Nanobody design against a 4-vinyl reductase 4VR domain-containing protein

This site on the Sporomusa sphaeroides 4-vinyl reductase 4VR domain-containing protein mixes hydrophobic side chains with acidic residues and exposed backbone, where helices, strands and loops meet. A binder has to cover the nonpolar surface while replacing the water around any polar groups it buries.

Target sequence: MRQVLREAYGEEQTAALFRRAGQVAGSTFALGRMKLDMGLDAFAAQLQQVFSEEKIGILRLEEFDSATGRFVLTVGEDLGCSGLPVTNEMVCSYDEGFLAGILKEYTGVSYSVKEIDCWANGGRVCRFQGVPGGEGG

Starting nanobody: QVKLQESGGGLVQPGESLTLSCAVSVRGGIVLIMGWYRQAPGKQREMVASISKVYFGTYLDSVKGRFTVSRDNTKNTVKLQMNSLKPEDTAIYYCNAHIRDKYGGEHYWGQGTQVTVSS

This is the structural model for those sequences.
């Protein structure tokens, strides 16, 4: 499906479709699997636990800046930025959407999430930055 | 049911300060965003300040640096500290809350509190 969409719509539109799919999935996940009426530390701990239980990855909250609303998260043992078998950067778009959907349901504010770094630490670990508003940031 | 109760309005002179407070009473549901809107006579209601559940605040450009919004998530209260008040700040100030329950999210409004800055 991803390859067919790429050929029909190009890379940028395909990435946008996967990001939207991720966002719907992340929103559904937060509403169906999480308790959202809690403070940030408890929420991060719950998110980490649910990610582990669902075998999504090892999530850590690295940073939250209340002045800007910015989140920095890491996900270890991430299967290349997606739960889907893919070969390019559109895999990251789904994961970016997924985290954005979760953050929106938790905060009530729309988020733009971008993968900003990945490295090896016994397995792949990727760092994601989330910024409110979704426009340039 | 959801109830929003504002307080702290009044009459002040230019350069003085006021603190508005709003208590949000809700049974069941998550208060995602709280904030303040204002409406001057003959003008449309405008957002003055809002603050998310994680304490991220957003402000109208003309009040940045003079007004500060804050919230207490344990009491579901939001406050607006208004410093260096000007006559153009004269308006009815309304508390607003974006609350999600099991049926979705809704915006709720207080009845408003008058702020008057005399010349």
């Amino acid at each position: 499906m991803r390859q067919v969409l790429r050929e029909a719509y190009g890379e940028e539109q395909t990435a946008a479709l996967f990001r939207r799919a991720g966002q719907v999935a992340g929103s559904t996940f937060a509403l169906g699997r999480m308790k959202l009426d809690m403070g940030l530390d408890a929420f991060a701990a719950q998110l980490q636990q649910v990610f582990s239980e669902e075998k999504i990855g090892i999530l850590r909250l690295e940073e939250f800046d209340s002045a800007t609303g910015r989140f920095v998260l890491t996900v270890g043992e991430d299967l290349g930025c997606s739960g889907l078998p893919v070969t390019n950067e559109m895999v990251c778009s789904y994961d970016e959407g997924f985290l954005a959907g979760i953050l929106k349901e938790y905060t009530g504010v729309s988020y733009s999430v971008k993968e900003i770094d990945c490295w090896a630490n016994g397995g792949r670990v990727c760092r994601f930055q989330g910024v409110p508003g979704g426009e340039g940031g | 049911q959801v109830k929003l109760q504002e307080s702290g309005g009044g009459l002040v002179q230019p350069g003085e300060s006021l603190t508005l407070s709003c208590a949000v009473s809700v049974r069941g549901g998550i208060v995602l965003i709280m904030g303040w809107y204002r409406q001057a006579p003959g003008k449309q209601r405008e957002m003055v300040a809002s603050i998310s559940k994680v304490y991220f605040g957003t402000y109208l450009d003309s009040v940045k640096g003079r007004f500060t919004v804050s919230r207490d998530n344990t009491k579901n209260t939001v406050k607006l500290q208004m410093n260096s008040l000007k006559p153009e700040d004269t308006a009815i100030y309304y508390c607003n809350a974006h609350i999600r329950d099991k049926y979705g999210g809704e915006h709720y409004w207080g009845q408003g509190t008058q702020v008057t800055v005399s010349s």

Residues are numbered sequentially along each chain, without an antibody scheme. All structures and outcomes here come from computed predictions, and no affinity is measured.

At the start, the binder's CDR1 rests Ile30 against target Leu36 and Asp37, Leu32 against Gly108, and Ile33 against Val109. In CDR2, Lys53 hydrogen-bonds to the target backbone at Leu36 and Tyr106, Val54 meets Phe64, Tyr106 and Thr107, and Phe56 lies across Ala67, Thr68, Gly69 and Pro132. In CDR3, Arg100 forms a salt bridge with target Glu105. Each variant is made from and compared with the best design so far, called the parent. All mutations are in the binder.

1. The variant with p.Ile30Leu in CDR1 and p.His98Asp in CDR3 is a better predicted binder. Leu30 touches target Leu36 and Asp37 just as isoleucine does, and position 98 has no lasting target contact before or after. The contacts do not explain the gain. Both mutations carry forward.

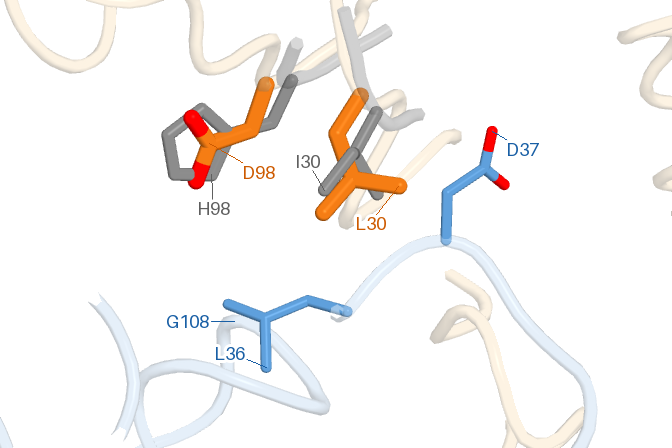
Mutations p.Ile30Leu and p.His98Asp, with old side chains gray, new ones orange, and target Leu36, Asp37 and Gly108 blue. In every panel, a dashed line is a polar contact in that particular model; the text goes by what most predictions agree on, which may be fewer bonds.

2. Pairing p.Lys53Tyr with p.Phe56Tyr in CDR2 is expected to hurt greatly. The variant has no reliable modelled placement, so its contacts are unknown. A rigid, neutral ring may be unable to reach the target backbone at Leu36 and Tyr106 as the flexible lysine does, though this variant alone cannot separate the mutations.

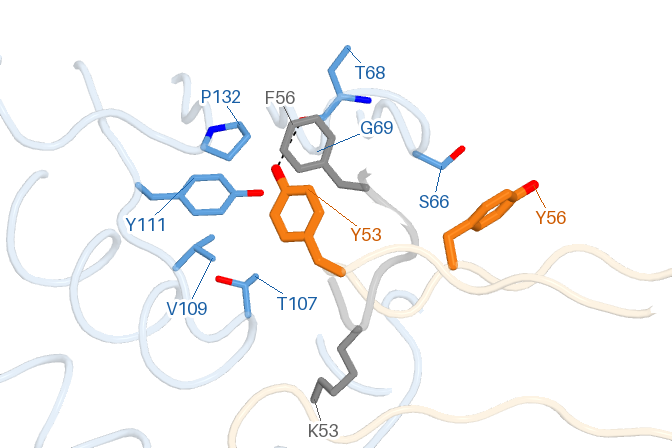
Mutations p.Lys53Tyr and p.Phe56Tyr, with target Ser66, Thr68, Gly69, Thr107 and Pro132.

3. Together, p.Phe56Trp, p.Asp98Tyr and p.Arg100Lys give a much poorer predicted binder. No dependable complex emerges. In the parent, Arg100 leans on target Leu31 and Glu105 and engages both the carboxylate and backbone of Glu105. Lysine keeps the charge but may not span both groups, while tryptophan could crowd the surface that Phe56 covers.

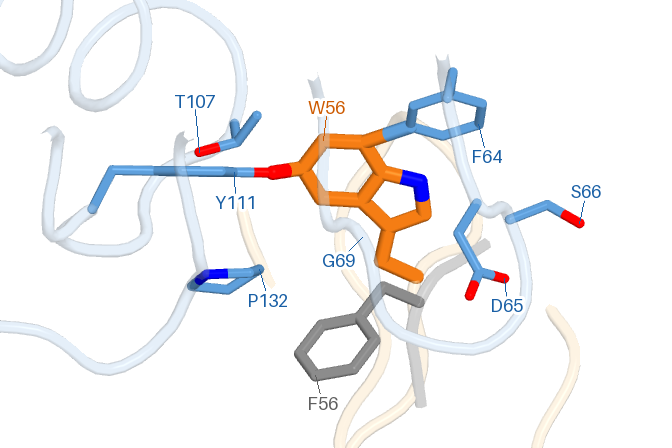
Mutation p.Phe56Trp, with target Phe64, Ser66, Gly69, Tyr111 and Pro132.

4. Combining p.Ile33Arg, p.Phe56Gln and p.Arg100Lys is expected to reduce affinity sharply. The binder's position becomes uncertain. A charged group replaces the isoleucine beside target Gly108 and Val109, a polar amide replaces the ring beside Pro132, and Glu105 again loses its arginine partner. Any of these could contribute.

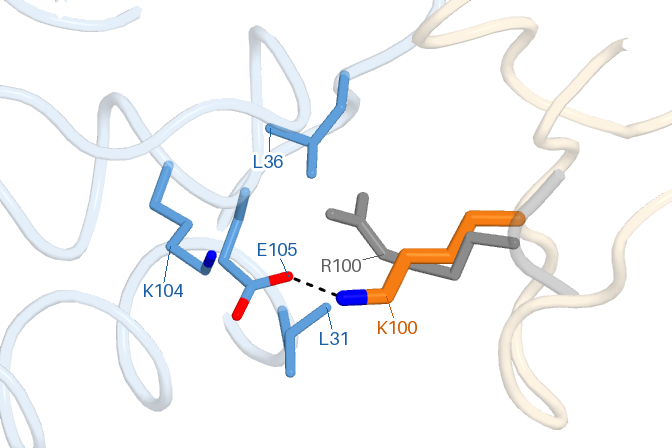
Mutation p.Arg100Lys, with target Leu31, Leu36, Lys104 and Glu105.

5. With p.Tyr55Asn and p.Phe56Ile, the nanobody is expected to be a far weaker binder. It cannot be placed reliably. The parent's Tyr55 only grazes target Ser66, so the likelier cause is position 56, where a branched isoleucine may cover Ala67 through Gly69 and Pro132 less well than a flat ring.

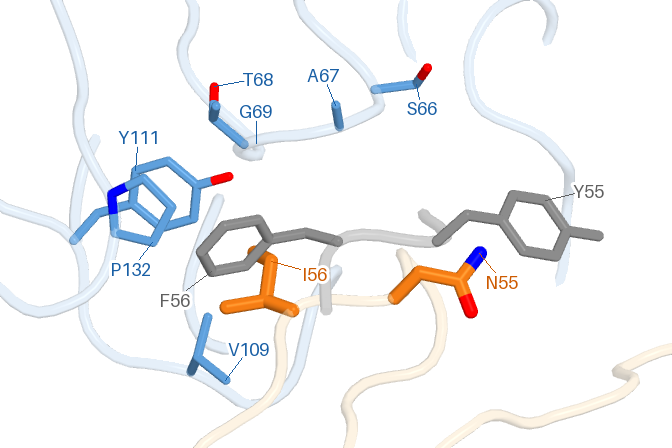
Mutations p.Phe56Ile and p.Tyr55Asn, with target Ser66 through Gly69 and Pro132.

6. Introducing p.Lys53Arg and p.Phe56Tyr is expected to enhance affinity greatly. Arg53 keeps the hydrogen bonds to the target backbone at Leu36 and Tyr106, adds others to the Met38 backbone and Tyr106 side chain, and now also touches Thr107. Tyr56 covers the same residues as phenylalanine. Arginine's broad guanidinium group, able to donate hydrogen bonds in several directions, plausibly explains the gain. Variant 2 differs only at position 53, so arginine is clearly favored over tyrosine there, but neither mutation is isolated against the parent. Both carry forward.

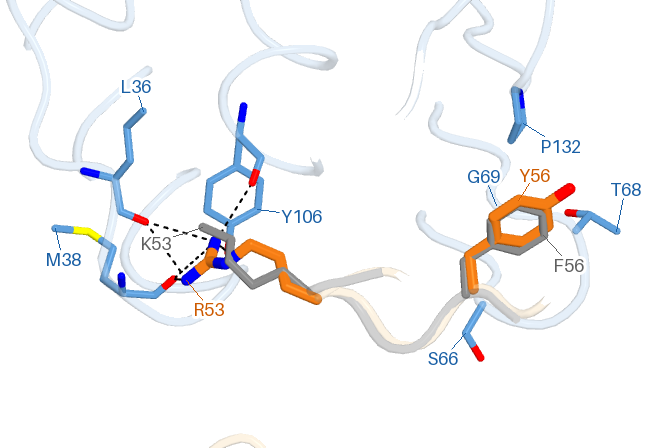
Mutations p.Lys53Arg and p.Phe56Tyr, with target Leu36, Met38, Thr68, Tyr106 and Pro132.

7. The pair p.Arg53Lys and p.Tyr56Asp makes a far poorer predicted binder. The modelled complex is too uncertain to read. Lysine presumably gives up arginine's added hydrogen bonds, but earlier parents accommodate it. That casts suspicion on Asp56, a short, charged replacement for the ring against target Gly69 and Pro132.

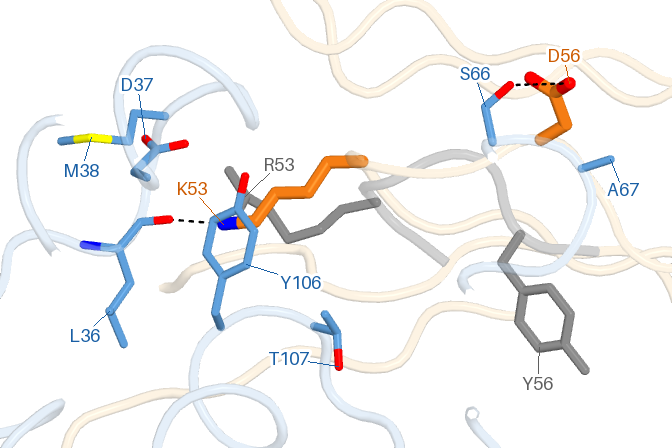
Mutations p.Arg53Lys and p.Tyr56Asp, with target Leu36, Met38, Ser66, Ala67 and Tyr106.

8. Making p.Leu30Arg and p.Arg100Pro together is expected to hurt severely. No trustworthy arrangement results. Proline cannot reproduce Arg100's salt bridge or hydrogen bond with target Glu105, and may bend CDR3. Arg30 could in principle pair with target Asp37, but it replaces a hydrophobic neighbor of Leu36.

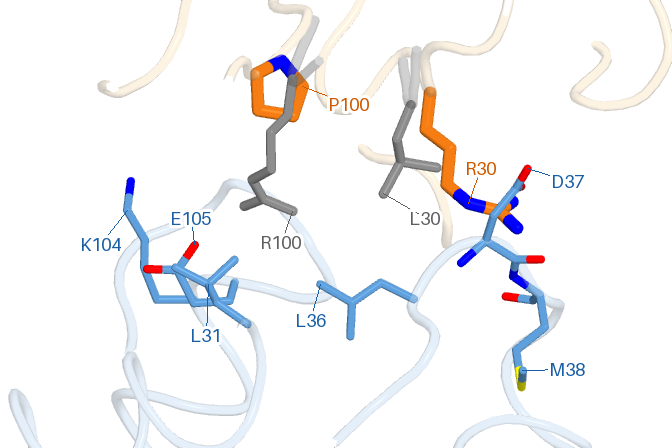
Mutations p.Leu30Arg and p.Arg100Pro overlaid on the parent's pose, with target Leu31, Leu36, Asp37 and Glu105.

9. The variant carrying p.Arg53Asn and p.Tyr55Gly is expected to be a much weaker binder. Of arginine's contacts, Asn53 retains only the hydrogen bond to the target's Tyr106 backbone, probably being too short to reach Leu36 and Met38. Gly55 still skims target Ser66, but binder Tyr56 loses contact with Ala67, perhaps because the loop shifts.

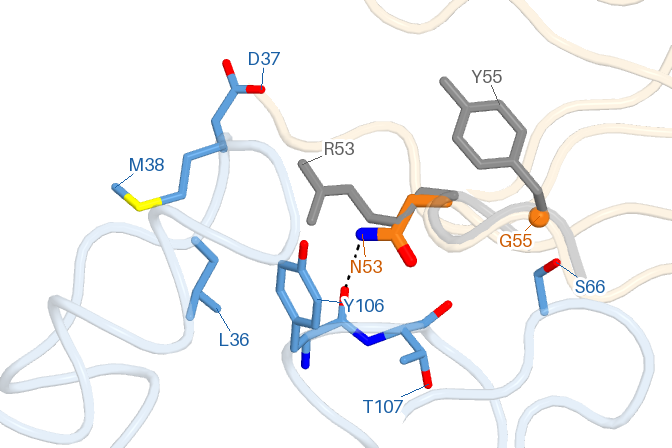
Mutations p.Arg53Asn and p.Tyr55Gly, with target Leu36, Met38, Ser66 and Tyr106.

10. Combining p.Leu32Pro with p.Arg100Leu is expected to reduce affinity greatly. The prediction settles on no clear binding mode. Leu100 offers nonpolar bulk but no charge or side-chain donor for target Glu105. Pro32 may also distort CDR1 where the parent's leucine meets target Gly108.

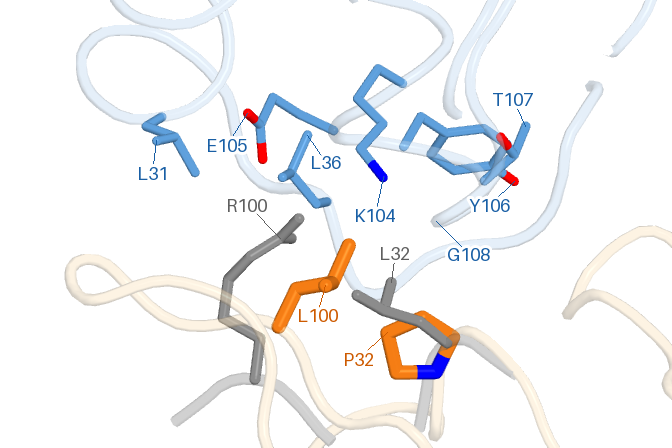
Mutations p.Arg100Leu and p.Leu32Pro overlaid on the parent's pose, with target Leu31, Glu105 and Gly108.

11. The CDR2 mutations p.Ser52Asp and p.Tyr55Lys yield a much poorer predicted binder. Where serine lightly brushes target Thr107 and Val109, Asp52 presses against Thr107, and Lys55 stays at the fringe near Ser66. Binder Arg53 gains a backbone-to-backbone hydrogen bond with Thr107 but loses its bond to the Tyr106 side chain, and Arg100 loses its close packing with Glu105. Partly burying a carboxylate may be costly, though the contacts do not settle the cause.

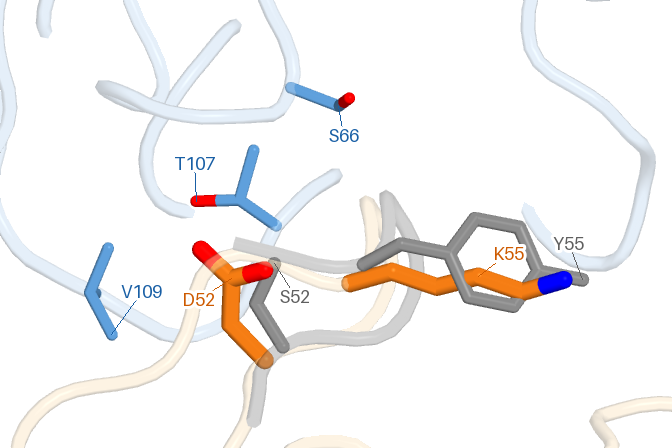
Mutations p.Ser52Asp and p.Tyr55Lys, with target Ser66, Thr107 and Val109.

12. With p.Arg53Tyr and p.Val54Ala, the design is expected to be a far weaker binder. As with the earlier Tyr53 variant, no reliable placement is found. Tyrosine probably cannot rebuild arginine's hydrogen-bond network, and alanine would fill less of the space beside target Phe64, Tyr106 and Thr107.

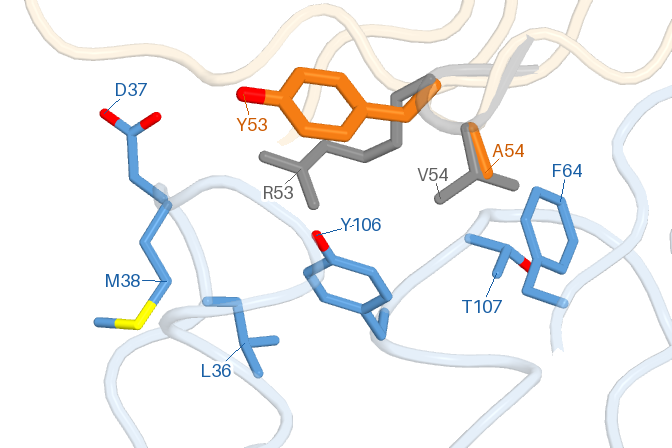
Mutations p.Arg53Tyr and p.Val54Ala overlaid on the parent's pose, with target Leu36, Met38, Phe64 and Tyr106.

13. The set p.Ile33Tyr, p.Gly57Gln and p.Arg100Gln is expected to hurt badly. Its geometry on the target is unresolved. Neutral Gln100 cannot form the salt bridge with target Glu105, while added bulk at binder positions 33 and 57 may crowd Gly108 and Ser66, respectively.

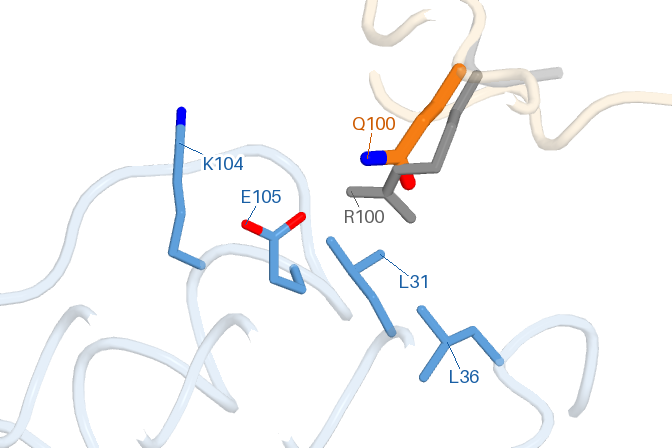
Mutation p.Arg100Gln overlaid on the parent's pose, with target Leu31, Leu36, Lys104 and Glu105.

14. The variant with p.Ile33Val, p.Tyr55His and p.Gly105Arg is expected to be a stronger binder. Val33 keeps the contact with target Gly108, and His55 remains marginal beside Ser66. In CDR3, where glycine makes no lasting contact, binder Arg105 lies against Gly108 and hydrogen-bonds to its backbone. Binder Ser52 also settles against Val109. These additions may explain the gain, though no mutation is isolated. Arg53 and Arg100 shift their contacts just as in variant 11, so those shifts alone explain neither outcome. All three mutations carry forward.

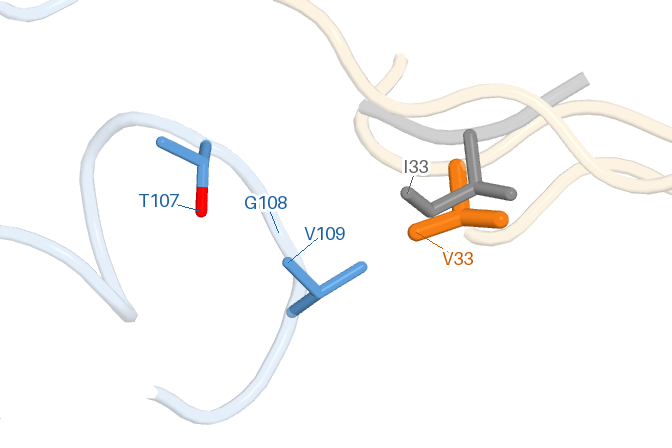
Mutation p.Ile33Val, with target Thr107, Gly108 and Val109.

15. Pairing p.Arg53Asn with p.Val54Ile is expected to reduce affinity. Asn53 still bonds to the target's Tyr106 backbone and touches Thr107, but loses the packing against Tyr106 and the hydrogen bonds to Leu36, Met38 and Thr107. Ile54 meets the same residues as valine, while binder Ser52 loses its hold on Val109. As in variant 9, asparagine's short reach is the likely problem.

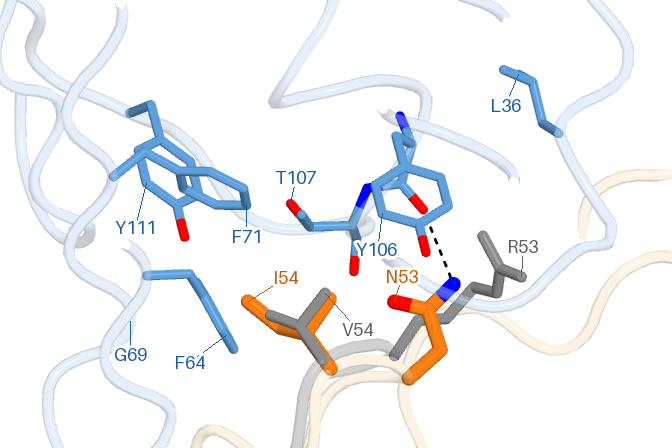
Mutations p.Val54Ile and p.Arg53Asn, with target Leu36, Phe64, Phe71, Tyr106 and Thr107.

The best design overall is variant 14, a far better predicted binder than the start, with a confidently modelled interface. It carries p.Ile30Leu, p.Ile33Val, p.Lys53Arg, p.Tyr55His, p.Phe56Tyr, p.His98Asp and p.Gly105Arg.

Final nanobody: QVKLQESGGGLVQPGESLTLSCAVSVRGGLVLVMGWYRQAPGKQREMVASISRVHYGTYLDSVKGRFTVSRDNTKNTVKLQMNSLKPEDTAIYYCNADIRDKYGREHYWGQGTQVTVSS

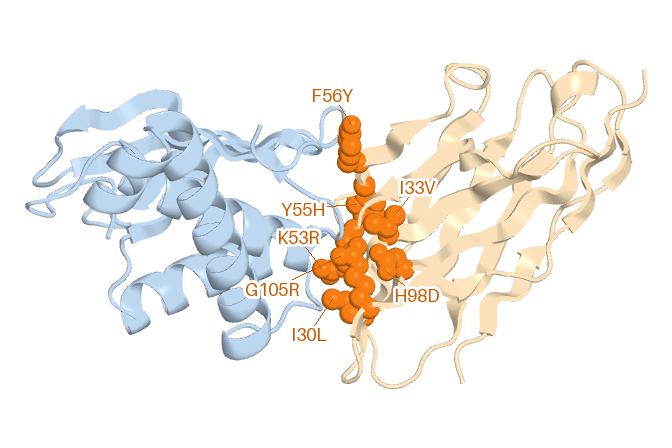
The final complex, with the target pale blue, the binder pale orange, and side chains that differ from the start as orange spheres.

The predictions favor long hydrogen-bond donors aimed at this target's exposed backbone. Binder Arg53 reaches Leu36, Met38 and Tyr106, Arg105 reaches Gly108, and Arg100 engages both the backbone and charge of target Glu105. Around these, they favor aliphatic side chains at binder positions 30, 32 and 33, valine at 54 against target Phe64 and Tyr106, and phenylalanine or tyrosine at 56 over Ala67 through Gly69 and Pro132. Position 55 makes little contact.

The predictions argue against asparagine or tyrosine at 53, replacing Arg100, and putting tryptophan or a nonaromatic residue at 56. Aspartate at 52, arginine or tyrosine at 33, and proline in the contacting loops also appear only in poorer predicted binders. Because every variant combines mutations, these position-by-position preferences remain inferences.